# Mutating a minibinder against a Linum S-protein homolog

The starting design is a 90-residue minibinder that pairs its first strand with a strand of its target, an S-protein homolog from Linum, and rests its first helix alongside. All structures and binding outcomes here are computed predictions, not measurements.

Target sequence: MVRPSIGQTRAIQVINKLSSKVLIVHCQSKDDDMGAHAISFNESISWQFELDIIGGTLFWCNLAVEDRRLSFVAYDADRHGNFYISVWEVCDDGLFGRYVSGVYRHFICRWNSSGKDCGYP

Starting design: NLPPEERVRAFFYSNADGSIVITVTAPRGVRLSLRGYRVTRRIDGPFAVHTVDLPPAADPDALLRRAFGIMRALYIQAKRAVRRAKARRR

Predicted starting complex, target first:
């Protein structure tokens, strides 16, 4: 079997939908630490990465707005197929996720959630 | 994590007005360029930070695809430069 997943890319975008708040976003994998970024309303940070041929790629993110915190798995190669949630919207109710061209957004978890409570639907 | 002379980081910001700022950070000795685009470079400690600014466009999805293409092209260029520098040091 050819290894077509070598060089396959995935993309993640995190969007701040909080109209009056600055969102701190820190996303990383074991190989890539994107650093902490402050983004304002309707701003976003986007990046892409290549899938690891040996192990599953896992990107996780920490979000902070004032006293509120939220941790979530933005990408997990063991759970995500060719169609995956790539757009993460950070809202007053909590975190929503959608496909890049999808109109339907899925509620993921509320603020102050982490780990199992912020699982990919 | 890789030592600073081997690190390459690429991402872009999408601003509220629809503009995009692409950032590719590479080791200090690396210079990146792309035909048709103005690549701004500044030194930040052991790194050279390269940016490309894209204005808002009528088709935001097309602009997003363009941003990913530019970012990937600069990232690949940077990784090649790093590999060549590493080979010379052995």
């Amino acid at each position: 079997m050819v290894r077509p997943s070598i060089g396959q890319t995935r993309a993640i975008q995190v969007i701040n939908k909080l109209s009056s708040k600055v969102l701190i976003v820190h996303c990383q994998s074991k190989d890539d630490d994107m650093g902490a970024h402050a983004i304002s309303f309707n701003e976003s940070i986007s990046w892409q990465f290549e899938l690891d041929i040996i192990g599953g790629t896992l990107f996780w993110c920490n979000l902070a707005v004032e006293d509120r915190r939220l941790s979530f798995v933005a990408y997990d190669a063991d759970r995500h197929g060719n169609f995956y949630i790539s757009v993460w919207e950070v809202c007053d109710d909590g975190l929503f996720g959608r496909y890049v061209s999808g109109v339907y957004r899925h509620f993921i978890c509320r603020w102050n959630s982490s780990g199992k409570d912020c699982g990919y639907p | 994590n890789l030592p600073p002379e081997e690190r390459v980081r690429a991402f872009f910001y999408s601003n509220a007005d629809g503009s995009i700022v692409i950032t590719v950070t590479a080791p200090r000795g690396v210079r990146l360029s792309l035909r048709g685009y103005r690549v701004t470079r500044r030194i930040d400690g052991p790194f050279a930070v390269h940016t490309v600014d894209l204005p808002p466009a009528a088709d935001p999805d097309a602009l997003l695809r363009r941003a990913f293409g530019i970012m990937r092209a600069l990232y690949i260029q940077a990784k090649r430069a790093v590999r060549r520098a590493k080979a010379r040091r052995r």

On the binder's strand, Phe12 and Ser14 form backbone hydrogen bonds with target Ser46 and Ser44. Binder Arg9, Phe11 and Tyr13 cover a target patch that includes Met34, His37, Ile39 and Ile45. The binder's helix contributes Phe68, Met71 and Arg72, which forms a salt bridge with target Glu50.

## Trial 1: F47R

Binder Phe47, on the fourth strand, makes no lasting contact with the target. What happens when it becomes arginine?

Result: The variant scores below the starting design, which remains the current lead. Arginine makes no lasting contact either, so the interface does not explain the drop.

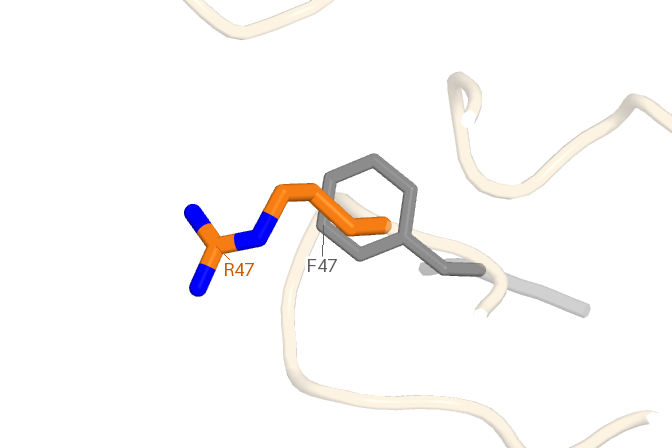
F47R is shown with the old side chain gray and the new one orange; target residues, blue in other close-ups, are too distant to appear. These views use one predicted model apiece and draw its polar contacts as dashes; some don't hold up in repeat predictions, and the text doesn't count them.

## Trial 2: F11S+F12Y

Binder Phe11 lies against target Met34, His37 and Ile45, while binder Phe12 pairs with target Ser46. How do serine and tyrosine fare in their places?

Result: Predicted binding is far weaker, and no reliable pose emerges. Losing the ring at position 11 may strip away nonpolar packing, though this trial cannot separate the mutations.

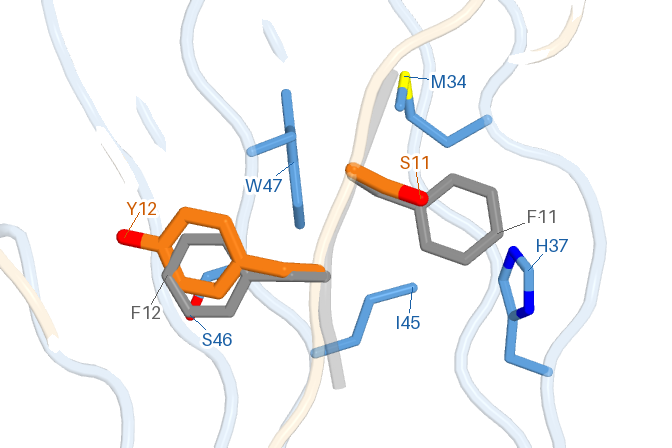
F11S+F12Y is laid onto the earlier pose, beside target Met34, His37, Ile45 and Ser46.

## Trial 3: F68N

From the binder's helix, Phe68 rests on target Ala11, Ser46 and Gln48. What does asparagine do here?

Result: The variant comes out far behind in the prediction, with no dependable placement on the target. A small polar amide probably cannot cover this strand surface as a phenyl ring does.

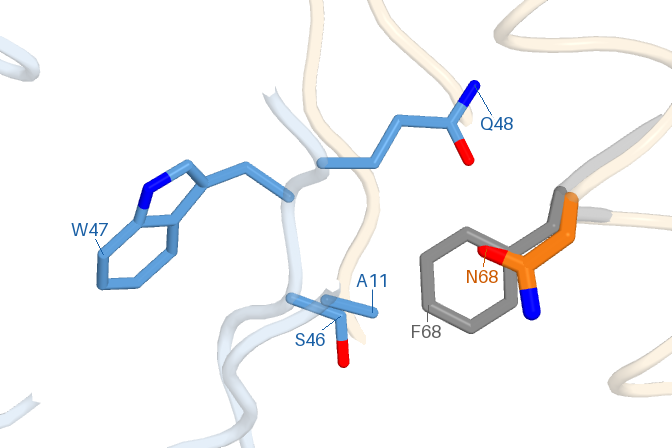
F68N is overlaid on the earlier pose, near target Ala11, Ser46, Trp47 and Gln48.

## Trial 4: F11V+Y13F

Binder Phe11 touches target Met34, His37 and Ile45. Binder Tyr13 hydrogen-bonds to target His37 and lies against it, Ile39 and Ile45. What follows from valine at 11 and phenylalanine at 13?

Result: The pair underperforms heavily in silico. Val11 touches target Ile45 and Trp47, while Phe13 keeps target His37 and Ile45 but loses Ile39 and the hydrogen bond. The missing ring, the missing hydroxyl or both could be responsible.

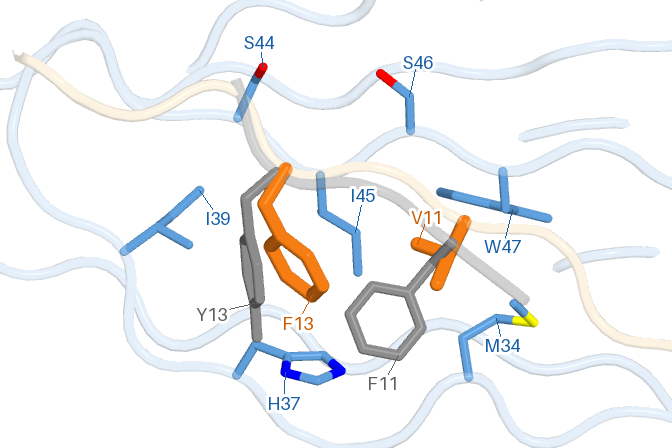
F11V+Y13F appears with target Met34, His37, Ile39, Ile45 and Trp47.

## Trial 5: F12Y+Y13I

Binder Phe12 sits on target Ser46, and binder Tyr13 on target His37, Ile39 and Ile45. What if they become tyrosine and isoleucine?

Result: This design is predicted to bind much more weakly, and its pose is uncertain. Isoleucine lacks tyrosine's reach and hydroxyl, a plausible cause, although F12Y may contribute.

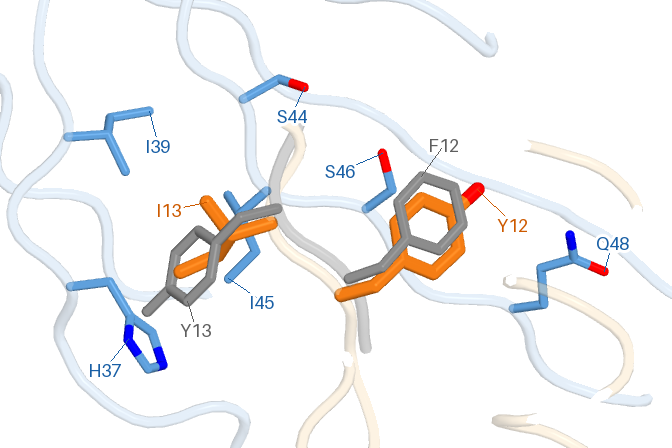
F12Y+Y13I is drawn beside target His37, Ile39, Ile45 and Ser46.

## Trial 6: F12Y+S14R

Binder Phe12 and Ser14 pair with target Ser46 and Ser44, and Ser14 makes a further hydrogen bond to its partner. How does the strand respond to tyrosine and arginine?

Result: The variant scores far below the current lead and has no trustworthy pose. Strand pairing may be disturbed, but neither mutation can be singled out.

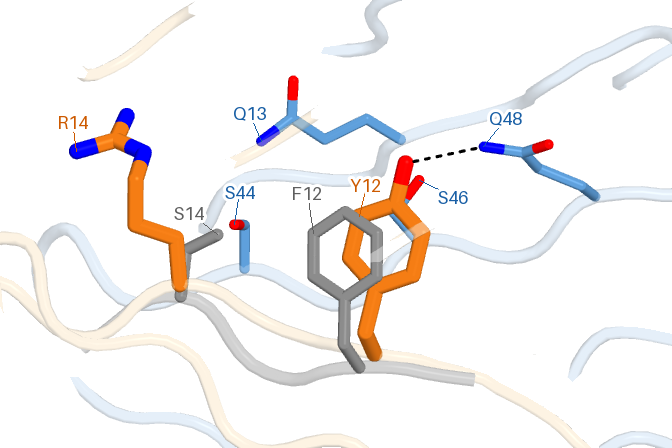
F12Y+S14R is shown near target Gln13, Ser44, Ser46 and Gln48.

## Trial 7: F68M

Binder Phe68 covers target Ala11, Ser46 and Gln48. How does flexible, nonpolar methionine compare?

Result: Predicted binding is weaker. Met68 only grazes target Ala11 and Gln48. Contacts appear elsewhere, including a backbone hydrogen bond from binder Ala10 to target Gln48, but apparently do not replace the ring's broad packing.

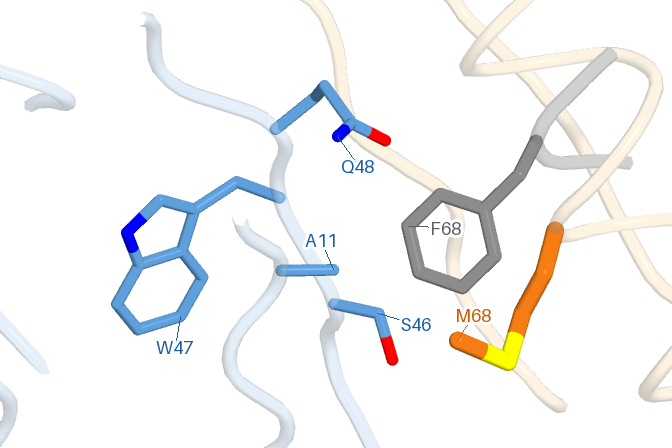
F68M appears with target Ala11, Ser46, Trp47 and Gln48.

## Trial 8: L64Y

Leu64, on the binder's helix, just brushes target Gln13. What is the effect of tyrosine?

Result: The design falls far behind in the prediction. Tyr64 lies against target Gln13 and hydrogen-bonds to it, and other contacts form too. However, binder Phe11 loses target Met34, and binder Phe68 loses target Gln48. The larger residue may gain its contact at the expense of existing packing.

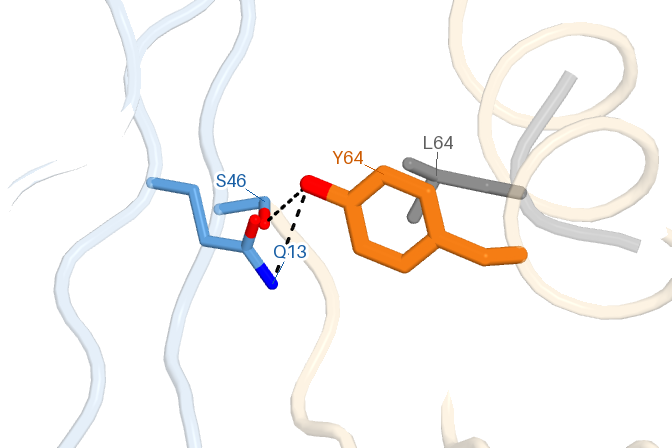
L64Y is drawn with target Gln13 and Ser46.

## Trial 9: S14M

Binder Ser14 hydrogen-bonds with target Ser44. What happens with methionine in its place?

Result: Predicted binding is much weaker, with no convincing pose. A nonpolar side chain may be a poor neighbour for the hydroxyl of target Ser44.

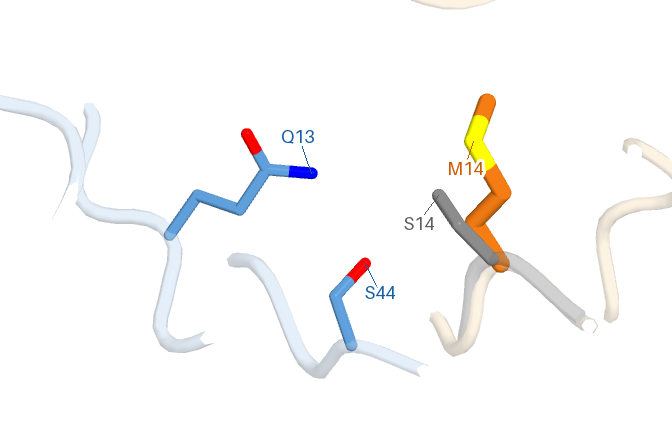
S14M is shown beside target Gln13 and Ser44.

## Trial 10: F11S

Binder Phe11 spans target Met34, His37 and Ile45. What does serine do as the only mutation?

Result: It scores far below the current lead, and its placement is unresolved. F11S alone could therefore account for the loss in trial 2, probably because serine is too small and polar to cover this patch.

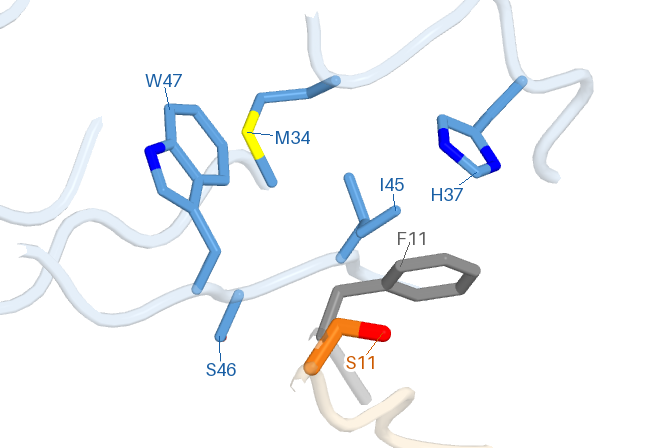
F11S appears among target Met34, His37, Ile45 and Trp47.

## Trial 11: F11Y

Binder Phe11, against target Met34, His37 and Ile45, now becomes tyrosine. How does this compare?

Result: The variant is predicted to bind far more tightly and becomes the current lead, so F11Y carries forward. Tyr11 keeps target His37 and Ile45. Binder Tyr13 leaves those two residues, settles against target Glu43, and hydrogen-bonds to it and to the backbone of target Ser40. The gain may come from keeping a ring at 11 while Tyr13 finds new polar partners.

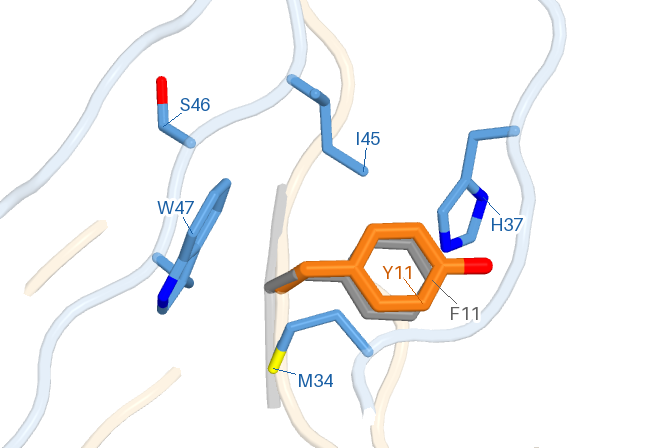
F11Y appears among target Met34, His37, Ile45 and Trp47.

## Trial 12: R9A+Y11N

Binder Arg9 hydrogen-bonds to the backbone of target Asp33 and Met34 and leans on the latter. Binder Tyr11 covers target His37 and Ile45. What do alanine and asparagine do here?

Result: Together they underperform greatly in silico, leaving no reliable pose. Both shorten side chains that reached the target, so either could explain the loss.

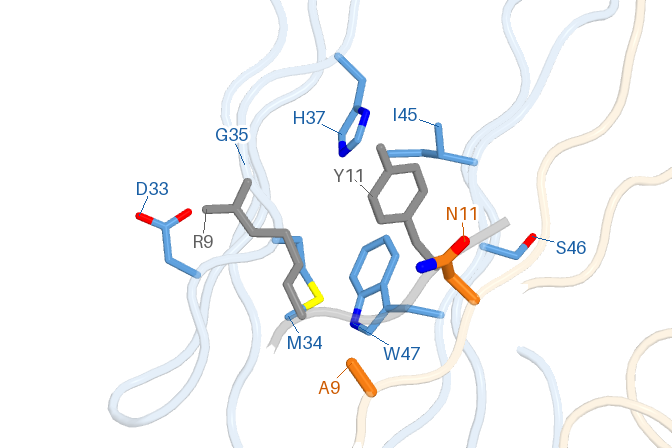
R9A+Y11N is drawn with target Asp33, Met34, His37 and Ile45.

## Trial 13: A16H

Ala16, in the loop after the binder's first strand, touches target Glu43 and hydrogen-bonds to it through its own backbone. What if it becomes histidine?

Result: The variant comes out far behind in the prediction. His16 keeps the hydrogen bond but loses the packing, suggesting that a methyl group fits here more readily than an imidazole ring.

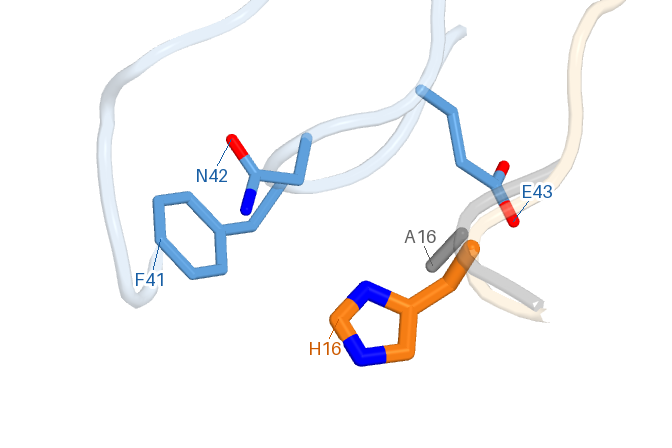
A16H is shown near target Phe41, Asn42 and Glu43.

## Trial 14: S14N+F68M

In the current lead, binder Ser14 pairs with target Ser44, and binder Phe68 contacts target Ala11, Ser46, Trp47 and Gln48. How do asparagine and methionine fare?

Result: Predicted binding is far weaker. Asn14 adds a hydrogen bond to target Ser44. Met68 retains a backbone hydrogen bond to target Gln48 but trades the ring's packing for target Ile85. Trial 7 makes F68M a likely contributor, while the effect of S14N is unresolved.

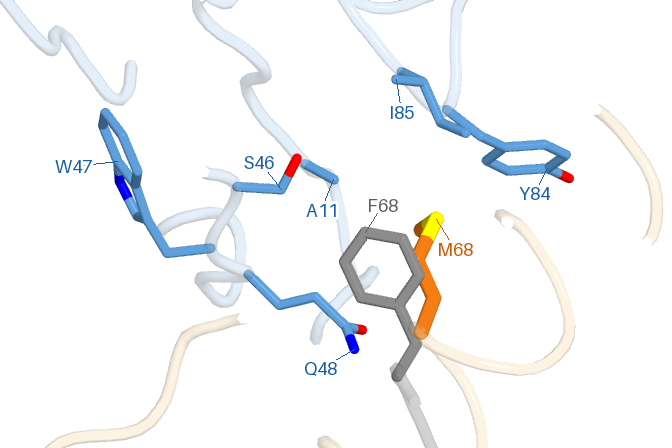
F68M is shown with target Ala11, Ser46, Trp47, Gln48 and Ile85.

## Trial 15: Y13W

Binder Tyr13 rests on target Ile39 and Glu43, hydrogen-bonding to Glu43 and the backbone of target Ser40. What does tryptophan change?

Result: The design scores far below the current lead. The pose shifts, Trp13 merely skims the target, and binder Ala16 loses its hydrogen bond to target Glu43. The bulkier indole probably cannot reproduce tyrosine's hydrogen-bond geometry.

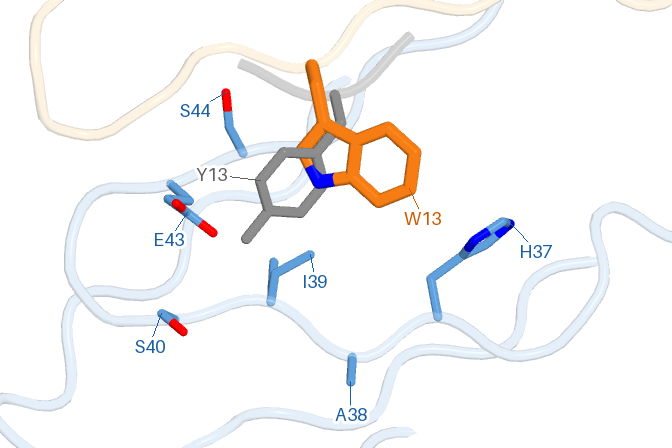
Y13W is drawn beside target His37, Ile39, Ser40 and Glu43.

## Trial 16: S14Q+N15F

Binder Ser14 pairs with target Ser44, while binder Asn15 scarcely reaches target Glu43. What follows from glutamine and phenylalanine?

Result: Predicted binding is stronger, and this variant becomes the current lead. Gln14 preserves the backbone pairing, and Phe15 lies against target Glu43, perhaps along its methylene groups. Binder Ala10 pairs with target Gln48, binder Tyr11 reaches target Trp47, and binder Met71 meets target Ser46, although binder Phe68 loses its packing against target Gln48. Longer strand pairing and added packing may explain the gain, but neither mutation is tested alone.

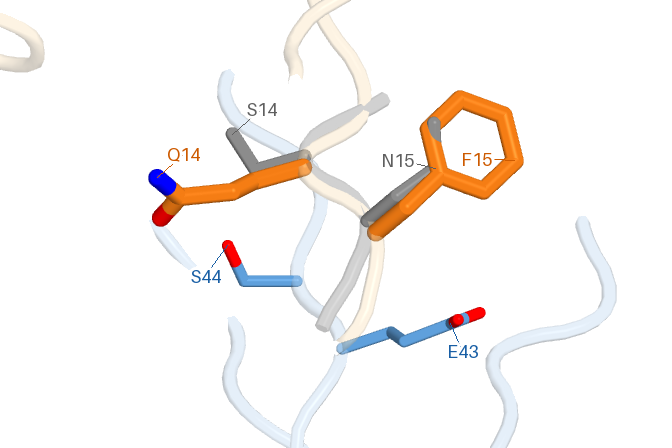
S14Q+N15F appears with target Glu43 and Ser44.

## What this target wants from a binder

The best design overall carries F11Y+S14Q+N15F and is predicted to bind far more tightly than the start, in a confidently modelled pose.

Final design: NLPPEERVRAYFYQFADGSIVITVTAPRGVRLSLRGYRVTRRIDGPFAVHTVDLPPAADPDALLRRAFGIMRALYIQAKRAVRRAKARRR

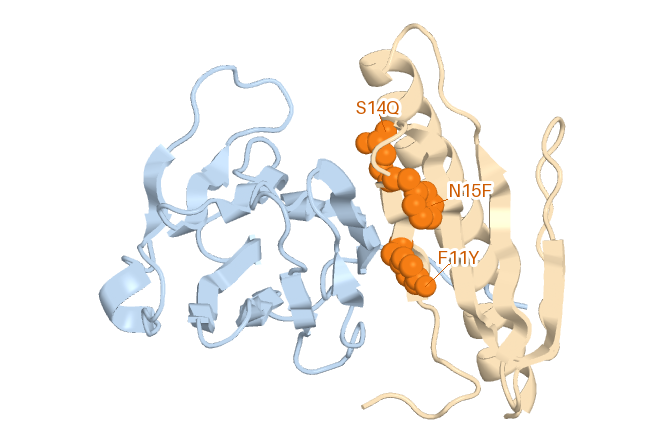
The final complex shows the target in pale blue and the binder in pale orange, with side chains that differ from the start as orange spheres.

The predictions favor a binder strand whose positions 10, 12 and 14 pair with target Gln48, Ser46 and Ser44. They prefer tyrosine at binder position 11, over target His37, Ile45 and Trp47, and at 13, where it hydrogen-bonds to target Ser40 and Glu43. Binder Gln14 and Phe15 are favored as a pair, followed by a small Ala16.

On the binder's helix, the predictions favor phenylalanine at 68, against target Ala11 and Ser46. In the final model, binder Met71, Arg72 and Tyr75 add packing, and binder Lys79 and Arg83 form salt bridges with target Glu50, though no trial tests these positions.

The binder changes to avoid, according to the predictions, are small side chains at 11, replacements for Tyr13 or Phe68, methionine at 14, histidine at 16, arginine at 47 and tyrosine at 64.